# Fitting a nanobody to a plasmid stabilization protein

How can a binder cover exposed hydrocarbon while accommodating the charges beside it? This site on a plasmid stabilization system protein from Cyanophyceae is largely helical, and it mixes aliphatic and aromatic side chains with glutamates and arginines, which are costly to shield from water without a polar partner.

Target sequence: MGTYSFSDAALADLETISVSLSEINPDLAIRFFEKVRDKCRQFAQFPNMGKNYSHIKTNLRGLIVENHIIFYFPRPDGIDIVRIINGYRDLESLNI

Starting nanobody (VHH): EVQLVESGGGLVQAGGSLRLSCVASGIDIIFDVLAWYRQPPGNERDWVATILLRITFYADSVKGRFTVSRDNAKNTLYLQMNSLEPEDTATYYCWDSDDKIWGQGTLVTVSS

Backbone model:
């Protein structure tokens, strides 16, 4: 069974998004968090399923939840999530 | 085996305080959406509070009086209940939405 981890930056990203959603409706924040967790569990079992973002950083991959990209590095036994970024931003300017 | 065990319930006078604990075993709860519910005698189970990471949400009836928190090192969810009222009398349950499991409940009785 694959495992996943969140970096401190990814946890902060997730908290920022969740706070913003909760200001609209607490259920939105809960649903978003649950979708992120479910996708991370899925991709931890198949770490190379995500889109290739090696042009941003070597070995970087991404998966999408709603309007956000979850950036991660694959491991043989899972994934390490490093950032969660709104997909409408300029991805080339991000510090990953 | 995955279990949630509540404790800390009891009889308390109106205006008093109690702290409930919910200890998880067989799972790590750090990334789980966790909640407290309560079931007043003869009534349906009502939502009280939810915590994900460090973000908390409360039912209007308890806002300002109750605080949900967790200690990841002890794998434990807490509910601090202040300014208790007789209408807070209920069996309190913890809920892990990720594993879809309930604890067995702890009874809180608030007398006038």
């Amino acid at each position: 069974m694959g495992t996943y981890s969140f970096s401190d930056a990814a946890l902060a990203d997730l908290e920022t998004i969740s706070v913003s959603l909760s200001e609209i409706n607490p259920d939105l924040a809960i649903r978003f968090f649950e979708k992120v967790r479910d996708k991370c569990r899925q991709f931890a079992q198949f770490p190379n399923m995500g889109k290739n973002y090696s042009h941003i950083k070597t070995n970087l991959r991404g998966l999408i939840v709603e309007n956000h990209i979850i950036f991660y590095f694959p491991r043989p036994d899972g994934i390490d999530i490093v950032r969660i970024i709104n997909g409408y931003r300029d991805l080339e300017s991000l510090n990953i | 085996e995955v279990q949630l065990v509540e404790s800390g319930g009891g009889l308390v006078q109106a205006g008093g305080s109690l702290r409930l604990s919910c200890v998880a075993s067989g799972i790590d709860i750090i990334f789980d959406v966790l909640a407290w519910y309560r079931q007043p005698p003869g009534n349906e189970r009502d939502w009280v509070a939810t915590i994900l990471l460090r973000i908390t949400f409360y039912a209007d009836s308890v806002k300002g009086r109750f605080t949900v928190s967790r200690d990841n090192a002890k794998n434990t969810l807490y509910l601090q209940m202040n300014s208790l009222e007789p209408e807070d009398t209920a069996t309190y349950y913890c809920w892990d939405s990720d594993d879809k499991i309930w604890g067995q409940g702890t009874l809180v009785t608030v007398s006038s």

Numbering runs sequentially along each chain and follows no antibody scheme. Every structure and binding effect here is computed, and none is measured. Each step edits the working design, the best nanobody so far.

## 1. D98->E

In the binder's CDR3, D98 forms salt bridges with target R37 and R41. What does the longer acid of D98->E do?

It is predicted to stabilize the complex and is kept. E98 lies against both arginines and pairs with R41, while R37 gains a salt bridge from binder D32 and a hydrogen bond from S97. The extra reach may allow this wider network.

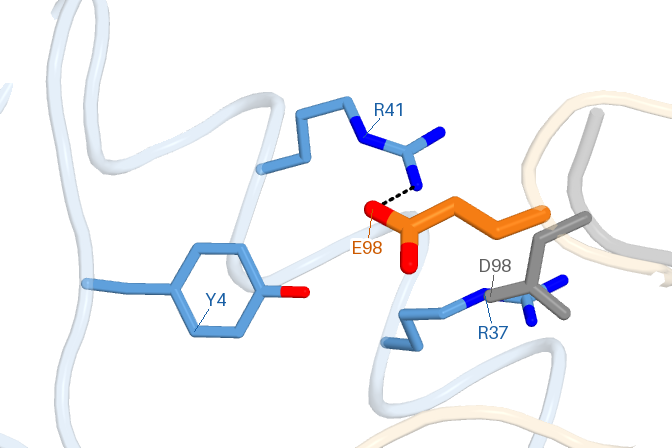
D98->E beside target R37 and R41, with the old side chain gray, the new one orange and target residues blue. In every panel, a dashed line is a polar contact in that particular model; only those that persist from model to model count as bonds in the text.

## 2. S97->L

Binder S97 now hydrogen-bonds to target R37. How does S97->L fare?

The modelled interaction gets weaker, so serine stays. The variant cannot be placed reliably, but losing a polar partner for this charged patch is a plausible cost.

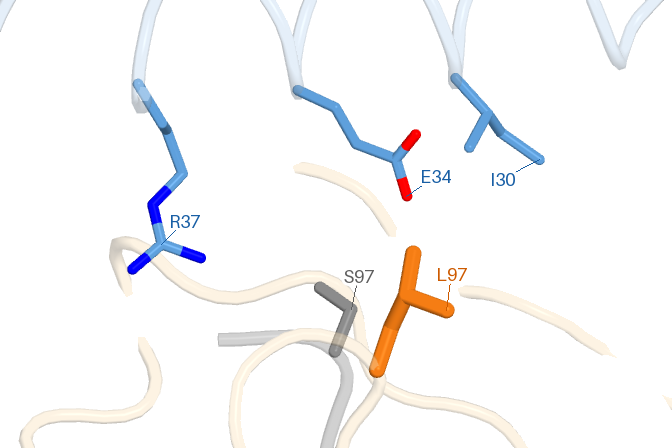
S97->L near target I30, E34 and R37.

## 3. V33->T + F57->R + S97->Q

Binder V33 touches target F33, F57 covers target S22, P26 and I30, and S97 bonds to target R37. What follows from V33->T + F57->R + S97->Q?

The variant comes out far behind in the prediction and is dropped. Its binding geometry is uncertain. Making two hydrophobic contacts polar may hurt, though no single edit can be blamed.

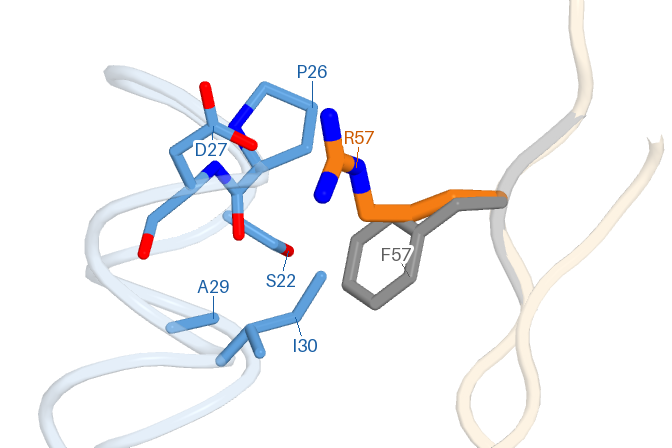
F57->R, overlaid on the earlier design's pose, near target S22, P26 and I30.

## 4. I55->M + F57->L

In CDR2, I55 rests on target S18 and V19, and F57 on target S22, P26 and I30. What does I55->M + F57->L do?

The pair is predicted to destabilize the complex and is discarded. M55 trades V19 for A29, and L57 loses S22. Binder L52 leaves target I30, although F31 gains target Y4. Thinner coverage of the helices may be responsible.

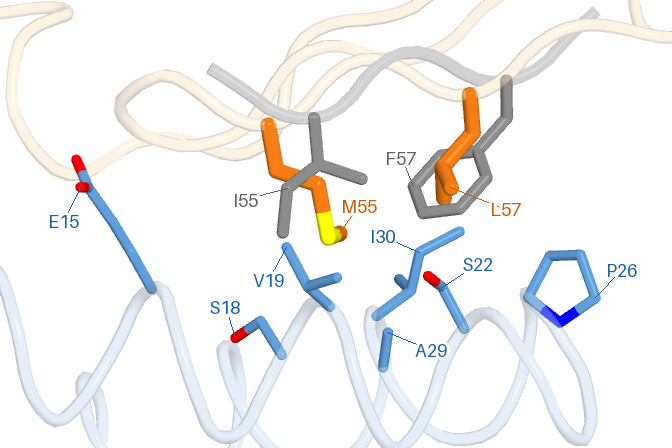
I55->M + F57->L among target S18, V19, S22, P26, A29 and I30.

## 5. L53->G

Binder L53 sits against target L14, E15 and F33. What happens with L53->G?

The modelled interaction gets much weaker, and leucine stays. No dependable arrangement emerges. Removing the side chain probably leaves a hydrophobic patch uncovered and may loosen the loop.

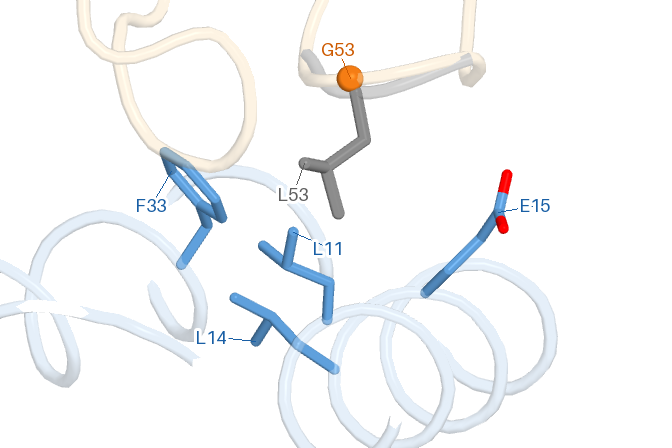
L53->G, overlaid on the earlier design's pose, near target L14, E15 and F33.

## 6. L53->T

How does L53->T fare against the same target trio of L14, E15 and F33?

It is inferior by the score and is set aside. T53 reaches only F33, suggesting that threonine is too short or too polar to replace leucine.

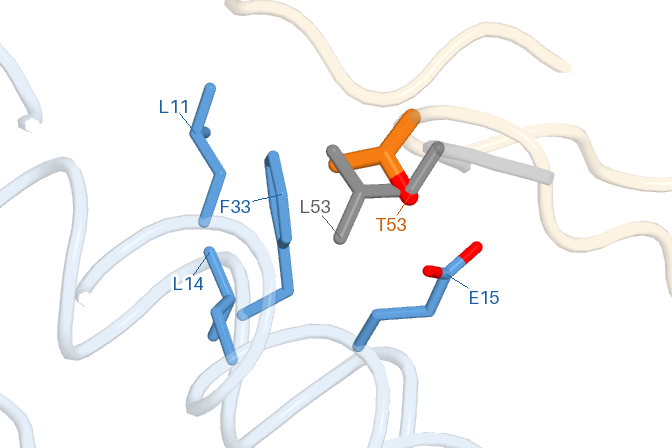
L53->T beside target L14, E15 and F33.

## 7. I55->W

Binder I55 contacts target S18 and V19. What does the broad ring of I55->W bring?

The edit is predicted to destabilize the complex greatly, so isoleucine remains. There is no trustworthy placement to inspect, but tryptophan may be too bulky here.

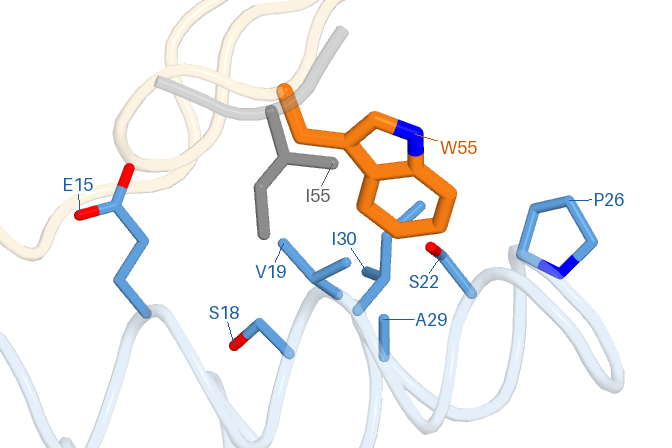
I55->W near target S18, V19 and S22.

## 8. R54->V

Binder R54 leans on target E15 and forms a salt bridge with it. What is the effect of R54->V?

The prediction is essentially unchanged, and the working design keeps arginine. V54 still touches E15 without pairing charges, so the bridge seems to add little, perhaps because water competes for both partners.

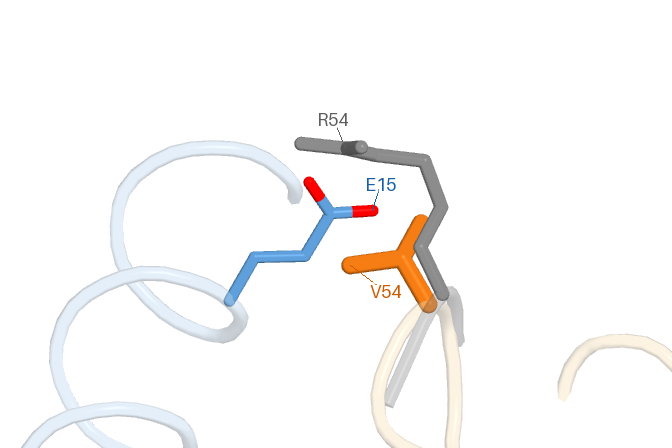
R54->V beside target E15.

## 9. F31->L + F57->W

In CDR1, F31 touches target F6, while F57 in CDR2 spans target S22, P26 and I30. How does F31->L + F57->W compare?

It comes out ahead in the prediction, and both edits carry forward. L31 retains F6, and W57 adds target A29 to the earlier contacts, although binder L52 loses target I30. The larger ring plausibly covers the helix better, but its contribution is not isolated.

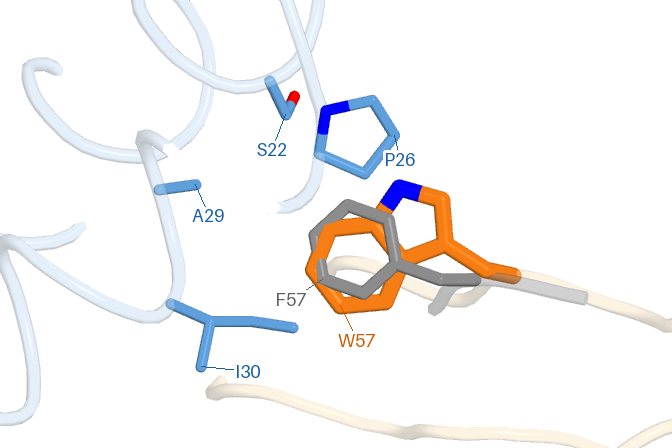
F57->W against target S22, P26, A29 and I30.

## 10. R54->N + E98->R

Binder R54 pairs with target E15, while E98 pairs with target R41 and touches R37. What comes of R54->N + E98->R?

The modelled interaction gets stronger, and both edits are kept. N54 hydrogen-bonds to E15, and binder L52 regains target I30. R98 lies along R37 and R41, with its charge close to that of R41. Packing may offset the repulsion, but the contacts do not clearly explain the gain.

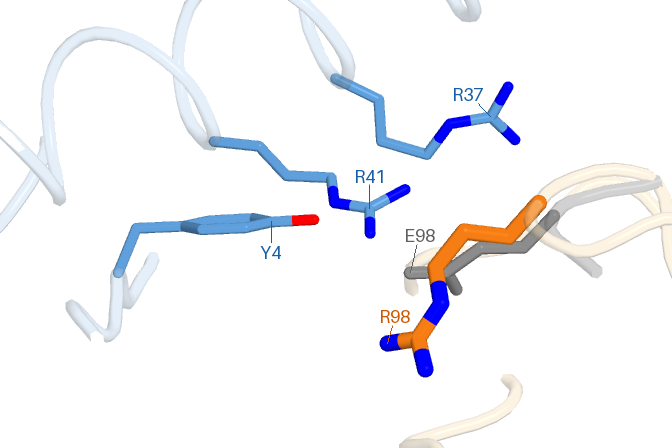
E98->R near target Y4, R37 and R41.

## 11. L53->Y + R98->K

Binder L53 meets target L14, E15 and F33, and R98 meets target R37 and R41. Where does L53->Y + R98->K land?

It falls far behind in the prediction and is dropped, with no reliable structure. Tyrosine may crowd the space leucine fills, though lysine could share the blame.

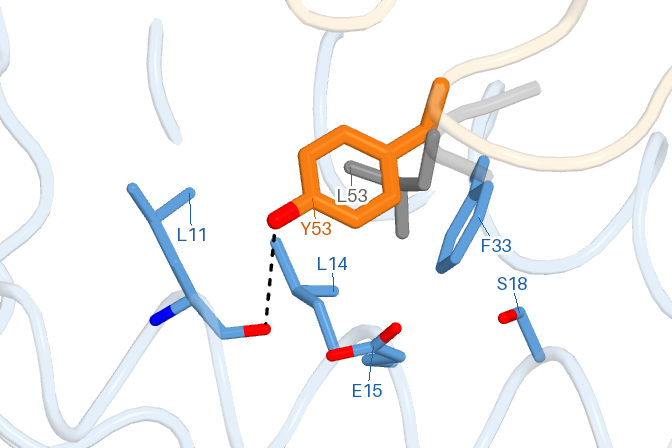
L53->Y among target L11, L14, E15, S18 and F33.

## 12. D32->E + S97->R + D99->L

Binder D32 and S97 both engage target R37, while D99 has no lasting target contact. What does D32->E + S97->R + D99->L do?

The set is predicted to stabilize the complex and joins the working design. R97 rests on target I30 and forms a salt bridge with E34. E32 only grazes target F33 and R37, and L99 finds no steady partner. Binder L31 gains target F33 and a backbone hydrogen bond to R37, whose charge is now near binder R98. The new packing and polar bonds may outweigh that repulsion, but the edits share the credit.

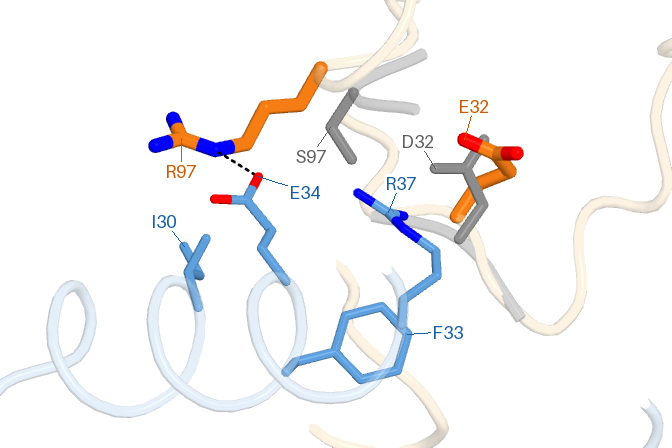
S97->R + D32->E beside target I30, F33, E34 and R37.

## 13. I30->M + E32->K + R98->M

The binder's own I30 brushes target L11, E32 skims target F33 and R37, and R98 lies against target R37. How does I30->M + E32->K + R98->M fare?

It is far inferior by the score and is discarded. M30 makes no consistent contact, M98 retains R37, and K32 brings a positive charge near R37. That repulsion is one possible cause, although the working design tolerates a similar one at R98.

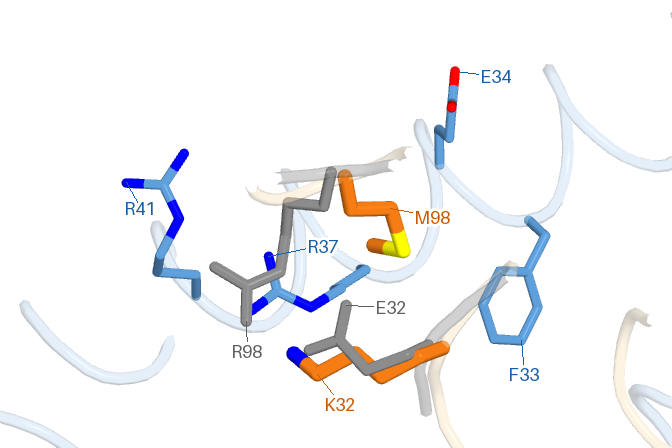
R98->M + E32->K near target F33, E34, R37 and R41.

## 14. L31->H + L53->R + R98->L

Binder L31 contacts target F6, F33 and R37; L53 covers target L14, E15 and F33; and R98 touches target R37. What follows from L31->H + L53->R + R98->L?

The modelled interaction gets much weaker, and none of the edits is kept. H31 touches only target Y4, and R53 only F33, while L98 meets target F33, E34 and R37. Binder N54 stops packing against E15, and R97 loses its salt bridge. Replacing two leucines with polar residues probably disrupts the hydrophobic center.

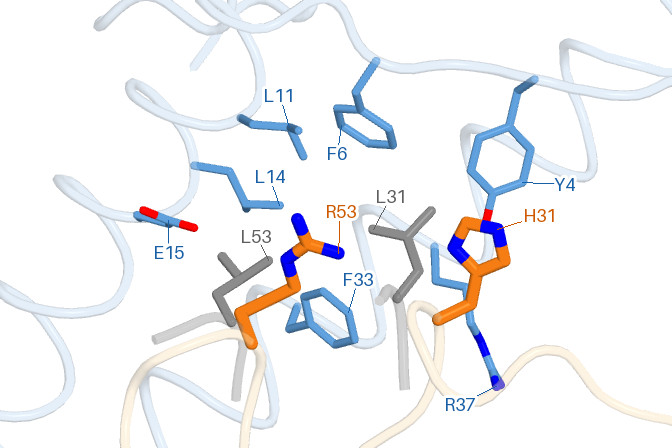
L31->H + L53->R among target Y4, F6, L14, E15 and F33.

## 15. R97->G + R98->I

Binder R97 engages target I30 and E34, while R98 sits near the like charges of target R37 and R41. What does R97->G + R98->I do?

The pair is predicted to destabilize the complex greatly, so both arginines stay. G97 scarcely reaches E34, I98 contacts target F33 and R37, and binder L52 loses target A29. Losing the R97 contacts likely costs more than relieving repulsion returns.

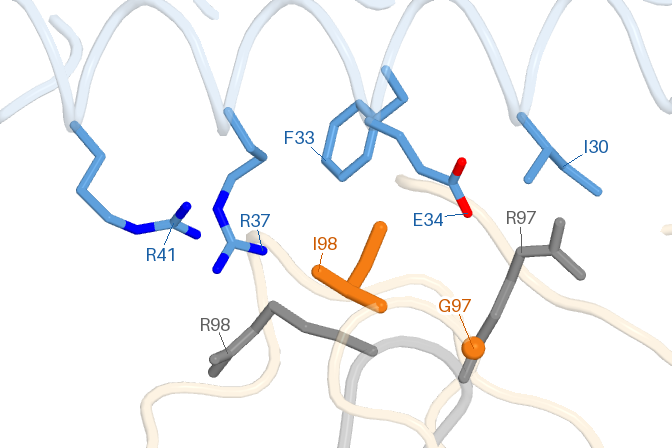
R97->G + R98->I near target I30, F33, E34, R37 and R41.

## 16. I55->V + W57->F

Binder I55 touches target S18 and V19, and W57 covers target S22, P26, A29 and I30. How does I55->V + W57->F compare?

The two designs are about level in the prediction, and the working design stands. V55 loses V19, F57 loses A29, and binder N54 lets go of target E15. The contacts do not explain why these losses cost so little.

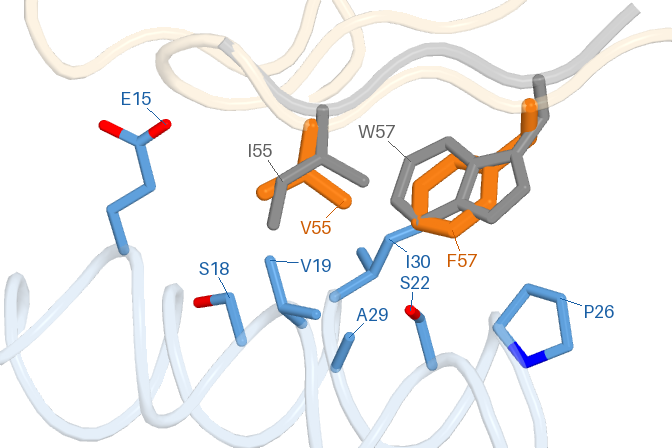
I55->V + W57->F beside target E15, S18, V19, S22, P26, A29 and I30.

## What the predictions favor

The best design overall comes from step 12 and is far ahead of the start in the prediction. It carries F31->L + D32->E + R54->N + F57->W + S97->R + D98->R + D99->L.

Final sequence: EVQLVESGGGLVQAGGSLRLSCVASGIDIILEVLAWYRQPPGNERDWVATILLNITWYADSVKGRFTVSRDNAKNTLYLQMNSLEPEDTATYYCWDRRLKIWGQGTLVTVSS

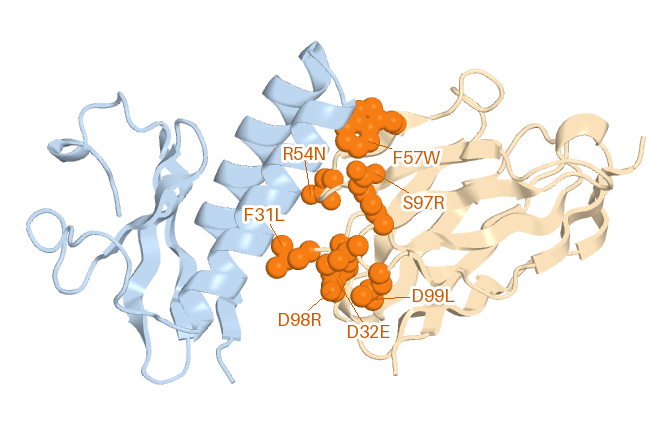
The final complex, with the target pale blue, the binder pale orange and side chains that differ from the start as orange spheres.

The predictions favor a hydrophobic center, with binder L31, V33, L52 and L53 gathered around target F33. The clearest preference is for leucine at binder position 53. Nearby, 55 suits a modest branched side chain, and 57 an aromatic ring over target S22, P26 and I30.

Around that center, the favored design has arginine at 97, reaching target I30 and E34, though this edit is never tested alone. Position 54 is permissive, and 98 appears in improved designs with either charge, so a salt bridge is no guarantee of predicted benefit.

The predictions argue against shrinking 53, placing tryptophan at 55 or putting leucine at 97. Combined edits also caution, less firmly, against tyrosine or arginine at 53, lysine at 32, glycine at 97 and losing the ring at 57.